User: The target is an ASCH domain-containing protein from Acidimicrobiales: MTIDAVRDQTKTVTRRKVGSWESLKPGDRLTLIEKGMGLPKGAKQVVICEVEVVDVRVEPLSRITEAECAAEGFPQYTPFEFAAFWMAGHGYALPADERAVNRVLCRRIEWRYLDGEPS

The starting antibody Fv, numbered sequentially along each chain, is: VH: QVQLLESGGKLVKPGGSLRLSCAASGFFIRMYDMIWIRQAPGKGLEWISYIQAKDGYTIYADSLMGRFTISRDNAKNSLYLQMNSLRTEDTAVYYCARDDFILLILPGDSDVKNHWGQGTLVTVSS VL: DIVMTQSPLSLPVTPGEPASISCRSSQSVVDDNGVNLLEWYLQKPGQSPQLLIYLVSFRASGVPDRFSGSGSGTDFTLKISRVEAEDAGVYYCMQDVQAPFTFGGGTKVEIK

Computed backbone of the complex, before any changes:
């Protein structure tokens, strides 16, 4: 789903449930593994890359903007569409409107890509 | 919450056609990659088709020989499998599944799972 | 097609004892990046299959840590450190390195 955005390094943020990743901080190094299925025969099904965390914060899910939808790897989504997608993937009911989204907190993690940089 | 419910399985004669439906609730089907998998009675699992959320790109197991078509209807929040030229070896329980896995971040990430429907039985017999 | 062969086909286990399931592929399941594309699924009696392990050794969400996966290339193992009654069912390995994506024949774990 976001594999192309990881491959071309346009995905620079992810959002997780509050309570996970509590010890993560700027400067930490992470390995991203994106696995796709249903790609054309011969296409790579996995992308692996190294990143360095540049920002970690808790914020309302509704703070996502159109530009951040692109940075999440969903340039085709509106902020509400992304929020609905995120909520469905994290055990929430689909939001009836933007007020339901305002009540949801997430941990926003931002990174930069490390193209072969030594750890 | 997230539910997938297949329907449309029934007894069909060889050479016939049948359309299976998979109704989704708790999420918008247009936003997820979706899969059809089948299981012949007393046999193992067989992946049969896949549809991508982003582009609607489809892929099929070669064994289907072009006889099946996966599609979705976003307005009805439903996935479909159109099955043509049915054969006795197509007898199986047919499952739809949602592919949740997008991105794994190490160390410590274990949030990957998928959701399967309960299945619908297709019997192809004279 | 890549053929996935599981052993044993049937595995009766006393509760609290370990279990080990083997999966062998007819071709390497390693992609061009050196990643092994192998998954394990569990189908409990009367239920649909569920993802248990992906990328050889990573547990899916909600899967207890008594389940572990290992292996590389063509040889893979699923271990259950102490089998519980709820672990009964048929276990399948699957490769998704190349279409058609294929499953093993299954290993039925039975609780004695």
């Amino acid at each position: 789903m976001t594999i192309d955005a990881v491959r071309d390094q346009t995905k620079t943020v992810t959002r997780r449930k509050v309570g996970s990743w509590e010890s993560l901080k700027p400067g930490d190094r992470l390995t991203l593994i994106e696995k796709g299925m249903g790609l054309p025969k011969g296409a790579k099904q996995v992308v692996i890359c190294e990143v360095e965390v540049v920002d970690v914060r808790v914020e309302p899910l509704s703070r996502i903007t159109e530009a951040e939808c692109a940075a999440e790897g969903f340039p085709q989504y509106t902020p509400f569409e992304f929020a609905a997608f995120w909520m469905a993937g994290h055990g929430y009911a689909l939001p009836a409107d933007e007020r339901a989204v305002n009540r949801v907190l997430c941990r926003r993690i931002e990174w930069r890509y490390l193209d072969g940089e030594p750890s | 919450q997230v539910q997938l419910l297949e329907s449309g399985g029934k007894l069909v004669k060889p050479g016939g056609s049948l359309r299976l439906s998979c109704a989704a609730s708790g999420f918008f089907i247009r936003m997820y990659d979706m899969i059809w998998i089948r299981q012949a009675p007393g046999k193992g699992l067989e992946w049969i088709s896949y549809i991508q959320a982003k582009d609607g790109y489809t892929i099929y197991a070669d064994s289907l020989m072009g006889r099946f078509t996966i599609s979705r209807d976003n307005a009805k929040n439903s996935l479909y499998l159109q099955m043509n030229s049915l054969r006795t070896e197509d007898t199986a329980v047919y499952y739809c599944a949602r592919d949740d896995f997008i991105l794994l971040i190490l160390p410590g990430d274990s949030d990957v799972k998928n959701h399967w429907g309960q299945g619908t039985l297709v019997t192809v017999s004279s | 097609d890549i053929v996935m062969t599981q052993s044993p086909l049937s595995l009766p286990v006393t509760p609290g004892e370990p279990a080990s399931i083997s999966c062998r592929s007819s071709q390497s399941v390693v992609d061009d990046n050196g990643v092994n594309l192998l998954e394990w699924y569990l189908q409990k009696p009367g239920q649909s299959p569920q993802l248990l392990i992906y990328l050889v050794s990573f547990r899916a969400s909600g899967v207890p840590d008594r389940f572990s996966g290992s292996g590389s290339g063509t040889d893979f193992t699923l271990k259950i450190s102490r089998v519980e009654a709820e672990d009964a069912g048929v276990y399948y390995c699957m490769q998704d390195v190349q279409a058609p994506f294929t499953f093993g024949g299954g290993t039925k774990v039975e609780i004695k």

Advisor: Every structure and effect on binding described here is computed, not measured.

User: The first design combines heavy-chain K113Q and light-chain V97W, replacing residues with no steady target contact. Does binding rise?

Advisor: Yes, predicted binding rises, and this becomes the working design. Light-chain W97 lies against target K44 and Q45, while heavy-chain Q113 makes no lasting contact. The large ring plausibly reaches surface that valine cannot, though neither substitution is tested alone.

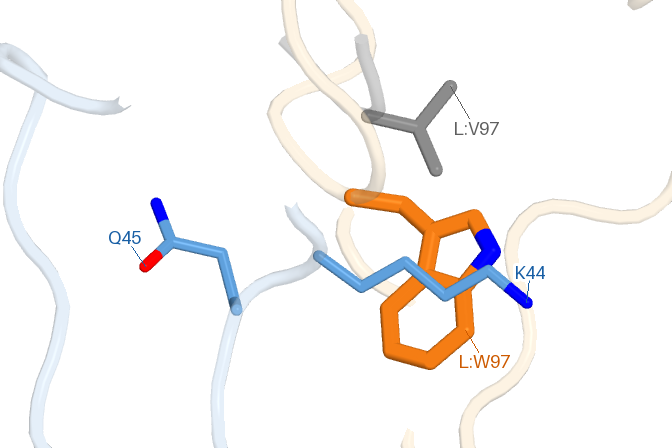
Light-chain V97W beside target K44 and Q45, with the old side chain gray, the new one orange and target residues blue. These views use one predicted model apiece and draw its polar contacts as dashes; some don't hold up in repeat predictions, and the text doesn't count them.

User: Heavy-chain D99 rests on target M37, and light-chain Q98 grazes target G42 and A43. Characterise the outcome of D99M with Q98N.

Advisor: Predicted binding is essentially unchanged, so neither is kept. The methionine still meets target M37, perhaps standing in adequately for aspartate. The asparagine has no steady contact, and light-chain E39 loses its salt bridge to target K35.

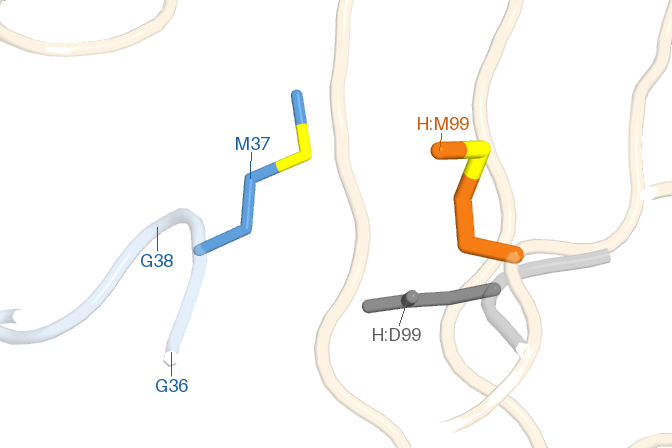
Heavy-chain D99M near target G36, M37 and G38.

User: Light-chain N33 brushes target V47 and I48, and light-chain A99 shares a backbone hydrogen bond with target G42. Would N33S with A99Y hurt the grip?

Advisor: No, binding is expected to hold steady, and the working design stays. Serine hydrogen-bonds to target K44 and tyrosine meets target K41, but losing the light-chain E39 salt bridge may offset these gains.

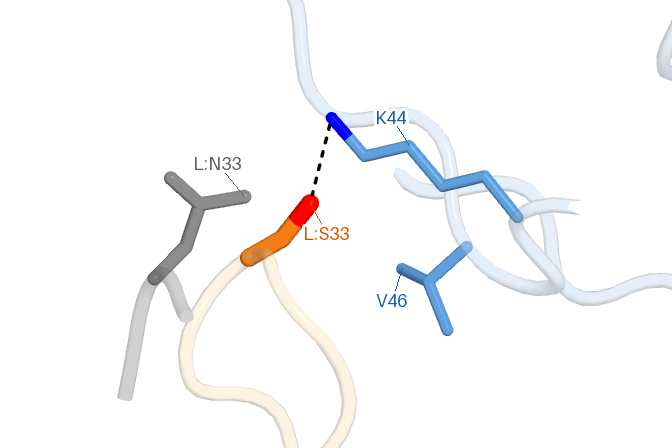
Light-chain N33S near target K44 and V46, with the old binder overlaid on the new pose.

User: Heavy-chain I102 skims target E34 and K35, while light-chain L37 contacts target K35 and Q45. With I102L and L37Y, is binding tightened or loosened?

Advisor: Greatly tightened, by the prediction, and both carry forward. The new leucine reaches target F85. Tyrosine keeps the old contacts and adds target I33, its broad ring probably covering more nonpolar surface. Heavy-chain W47 and R98 also gain hydrogen bonds to the target backbone, so the credit cannot be assigned.

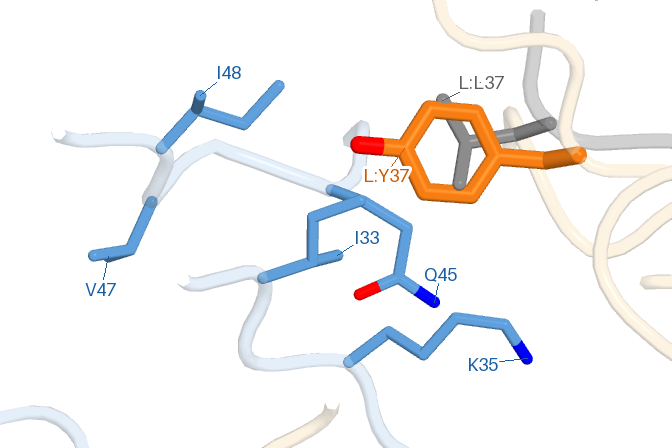
Light-chain L37Y among target I33, K35, Q45 and V47.

User: Heavy-chain D111 touches target H90 and bonds to the target K17 backbone; light-chain Q98 lies against target G42 and K44. Say whether D111S with Q98L hurts or helps.

Advisor: Neither, as modelled, so both are dropped. Serine gives up the hydrogen bond, suggesting it is dispensable, and leucine covers the same residues as glutamine.

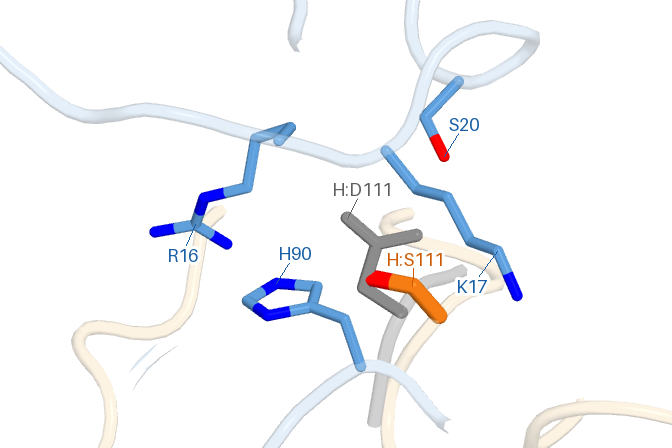
Heavy-chain D111S near target K17, S20 and H90.

User: Heavy-chain D99 now hydrogen-bonds to the target M37 backbone. Light-chain W97 covers target K44 and Q45, bonding to the latter's backbone. Would one anticipate weaker binding from D99Y with W97S?

Advisor: Yes, far weaker binding is predicted, and the working design stands. Tyrosine touches target M37 without the hydrogen bond, and serine scarcely reaches target Q45. Crowding at the first site, lost ring packing at the second, or both could be responsible.

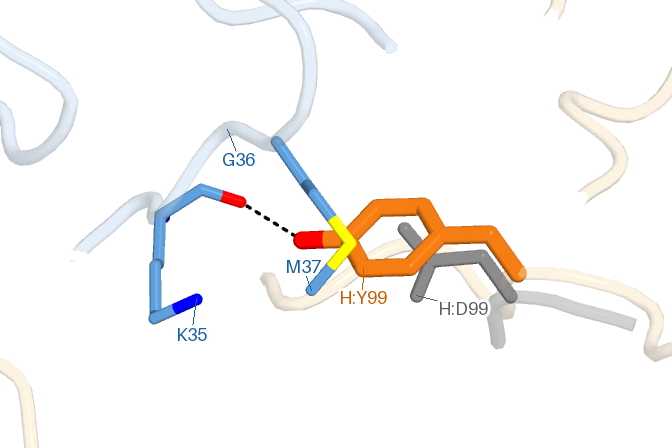
Heavy-chain D99Y beside target K35, G36 and M37.

User: Heavy-chain I105 nestles among target R16, W21, L30, L32 and W111. Does binding rise after I105V?

Advisor: No, predicted binding stays flat, and isoleucine remains. The shorter valine retains target W21, L30 and L32, which seems to be enough hydrophobic contact.

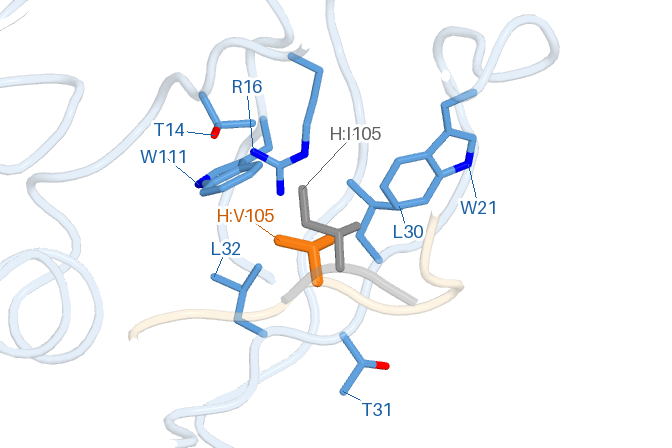
Heavy-chain I105V among target R16, W21, L30, L32 and W111.

User: Light-chain F101 sits against target M37 and L39, and heavy-chain D99 bonds to that methionine's backbone. What is the outcome of D99S with F101I?

Advisor: Severely impaired binding is predicted, so neither is adopted. The pose shifts, serine hardly contacts target M37, and isoleucine meets target G38 instead. Shrinking both side chains probably undoes the enclosure around the methionine.

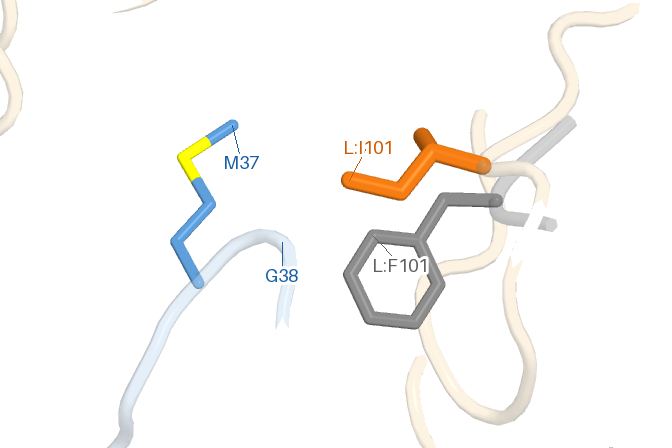
Light-chain F101I near target M37 and G38, with the old binder overlaid on the new pose.

User: Heavy-chain Y50 contacts target M37 and G38; heavy-chain L104 touches target K35 and pairs with the target I33 backbone. Would Y50I with L104F weaken the grip?

Advisor: No, modelled binding holds steady, and neither is retained. Isoleucine preserves the tyrosine's contacts, while phenylalanine meets target K11. Heavy-chain I105 takes over the backbone pairing, suggesting an adaptable loop.

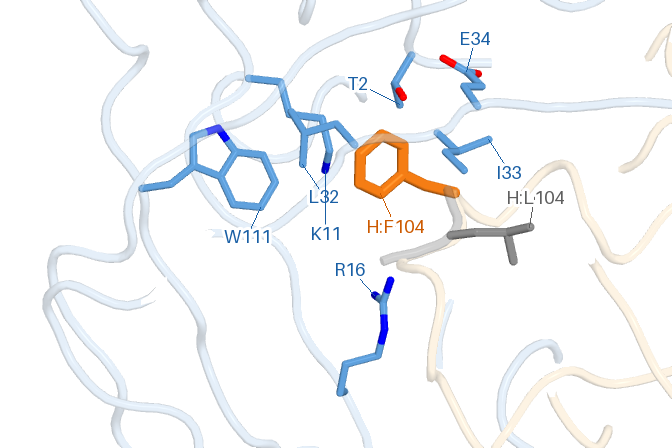
Heavy-chain L104F near target K11 and I33, with the old binder overlaid on the new pose.

User: Light-chain D31 has no stable target contact. Does D31G tighten or loosen binding?

Advisor: It tightens predicted binding and joins the working design. Glycine only grazes target V47, but light-chain Y37 gains a hydrogen bond to the target E34 backbone, and heavy-chain L102 reaches target M1. Removing a charge or freeing the loop may help its neighbours settle.

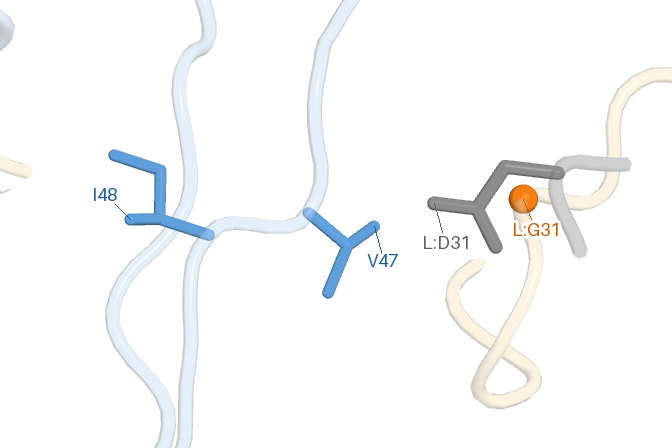
Light-chain D31G beside target V47 and I48.

User: Heavy-chain F27 lightly touches target A88 and L94, and heavy-chain L106 leans on target R16 and W21. Does F27L with L106N hurt or help?

Advisor: It hurts predicted binding badly, and both are discarded. The new leucine just brushes target A88, asparagine meets target W21 and L30, and heavy-chain R98 loses its bond to target A88. A polar amide probably suits that oily patch poorly, though either substitution could be responsible.

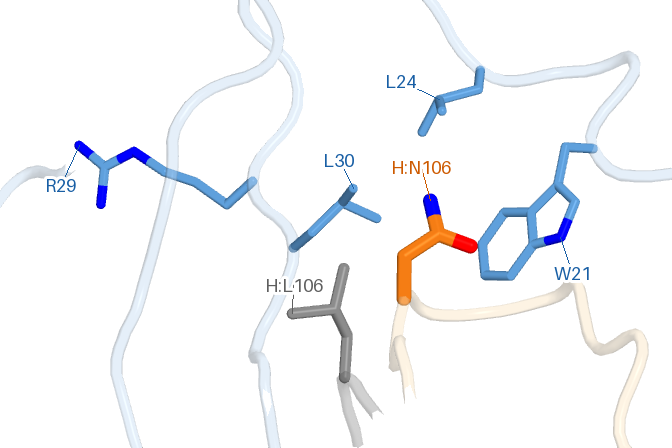
Heavy-chain L106N near target W21 and L30, with the old binder overlaid on the new pose.

User: Heavy-chain D109 forms a salt bridge with target R16 and a hydrogen bond with target W21. Light-chain A99 touches target L39 and pairs with the backbone of target G42 and A43. Would one anticipate weaker binding from D109Q with A99K?

Advisor: Yes, much weaker binding is expected, so the working design stays. Glutamine bonds to target S20 and W21 but loses the salt bridge. Lysine gains bonds to target M37 and L39, loses the one to target G42, and lies against target K41. Lost charge pairing, or lysine beside lysine, may outweigh the added contacts.

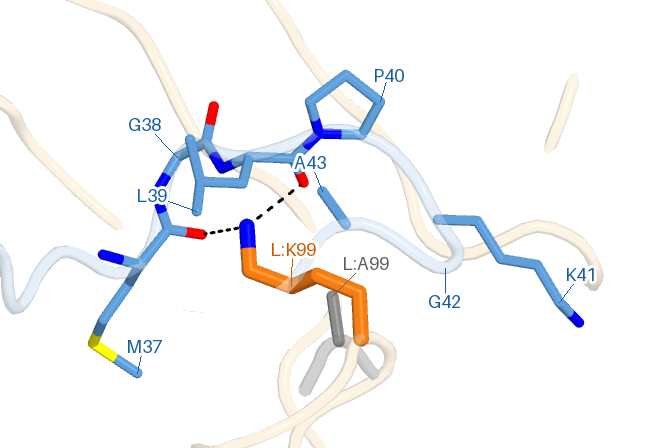
Light-chain A99K along the target loop from M37 to A43.

User: Heavy-chain L102 rests against target M1. Determine whether binding rises after L102G.

Advisor: No, computed binding stays level, and leucine is kept. Glycine only skims target M1 and G36, so this side chain seems to contribute little. That hints that light-chain L37Y mattered more in their shared gain.

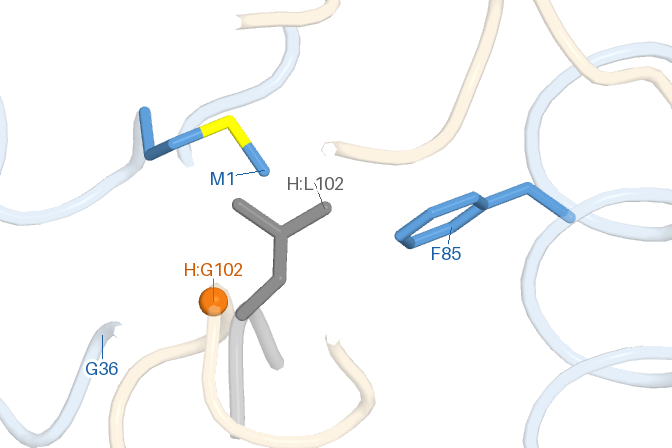
Heavy-chain L102G near target M1, G36 and F85.

User: Light-chain F101 contacts target M37 and L39. Characterise the outcome of F101Y.

Advisor: Predicted binding is impaired, so phenylalanine stays. Tyrosine keeps target M37 and hydrogen-bonds to the backbone of target G36 and L39, but loses the packing against the latter. Burying its hydroxyl may cost more than those bonds repay.

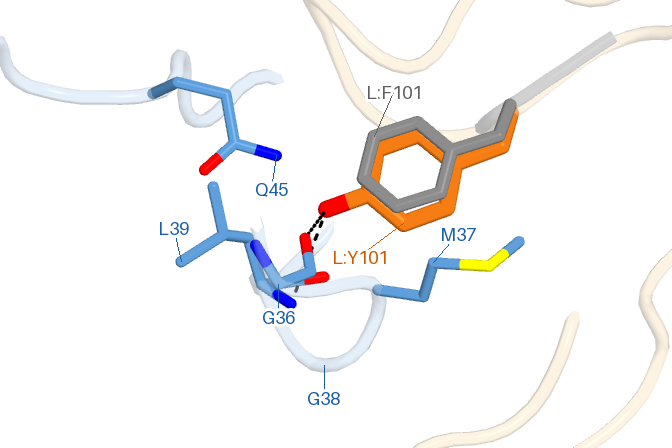
Light-chain F101Y beside target G36, M37 and L39.

User: Heavy-chain P107 lies on target I33, and light-chain D96 forms a salt bridge with target K35. Would P107D with D96S hurt the grip?

Advisor: No, binding is predicted to hold, and neither carries forward. The new aspartate merely brushes target W21, while serine hydrogen-bonds to target K35 and touches target M37. Heavy-chain L104 picks up target I33, possibly compensating for the proline.

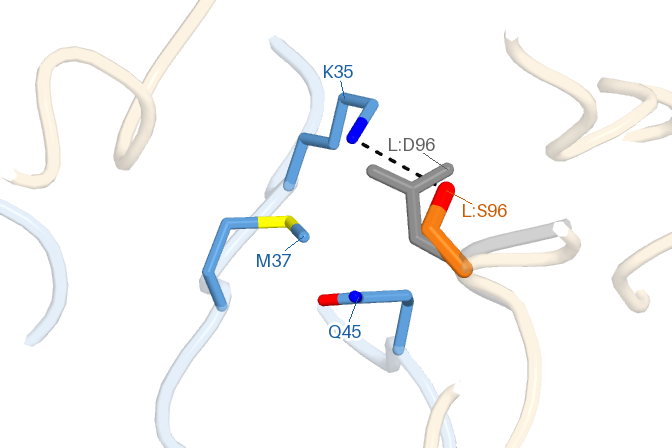
Light-chain D96S near target K35, M37 and Q45.

User: Heavy-chain L104 now touches target K11 and W111, its backbone bonding to target R16; light-chain D96 pairs with target K35. With L104D and D96Q, is binding tightened or loosened?

Advisor: Seemingly neither, in the prediction, so the working design remains. The new aspartate forms salt bridges with target K11 and R16, perhaps offset by repulsion from target E72. Glutamine holds target K35 through hydrogen bonds instead of charge.

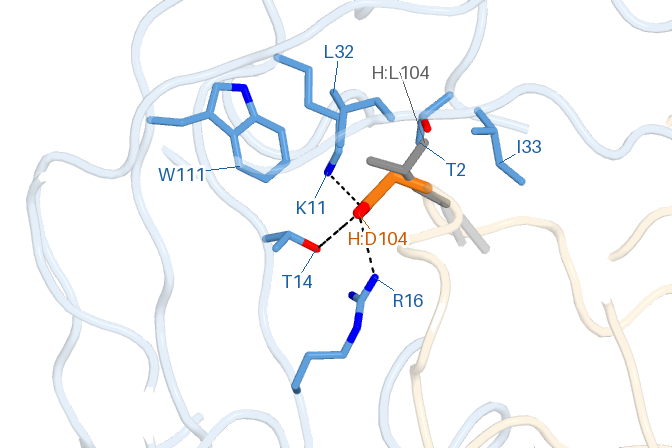
Heavy-chain L104D among target K11, T14, R16 and W111.

User: Would one anticipate weaker binding from heavy-chain L102N, replacing the leucine that touches target M1?

Advisor: No, comparable binding is predicted, and the substitution is not kept. Asparagine settles against target G36, again suggesting a tolerant position.

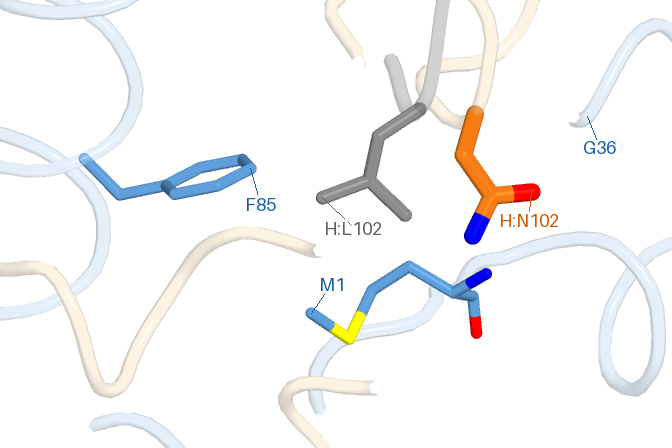
Heavy-chain L102N near target M1, G36 and F85.

User: Which design is best overall?

Advisor: The working design, with heavy-chain I102L and K113Q and light-chain D31G, L37Y and V97W. It has a confidently modelled interface and is predicted to bind far better than the start: VH: QVQLLESGGKLVKPGGSLRLSCAASGFFIRMYDMIWIRQAPGKGLEWISYIQAKDGYTIYADSLMGRFTISRDNAKNSLYLQMNSLRTEDTAVYYCARDDFLLLILPGDSDVQNHWGQGTLVTVSS VL: DIVMTQSPLSLPVTPGEPASISCRSSQSVVGDNGVNYLEWYLQKPGQSPQLLIYLVSFRASGVPDRFSGSGSGTDFTLKISRVEAEDAGVYYCMQDWQAPFTFGGGTKVEIK

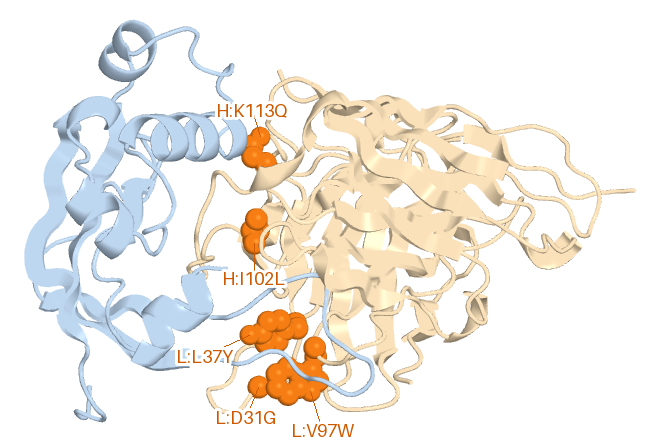
The whole final complex, with the target pale blue, the binder pale orange and the substituted side chains as orange spheres.

User: What does this target want from a binder?

Advisor: The predictions favor a close fit around the target stretch from I33 to V47. Target M37 is best served by a nonpolar ring at light-chain 101, where even tyrosine does worse. At heavy-chain 99, aspartate or methionine is accommodated, whereas tyrosine and serine appear in much poorer pairs. Large aromatics at light-chain 37 and 97 cover target I33, K35, K44 and Q45, though their support also comes from paired substitutions. Glycine at light-chain 31 helps on its own.

Around target R16 and W21, the predictions favor keeping heavy-chain 106 hydrophobic and 109 acidic, along with heavy-chain F27 and a small light-chain A99, since those effects are not separated. Heavy-chain 102 and 104 and light-chain 96 accept varied side chains. Avoid trading snug nonpolar packing for extra hydrogen bonds, which do not reliably improve predicted binding here.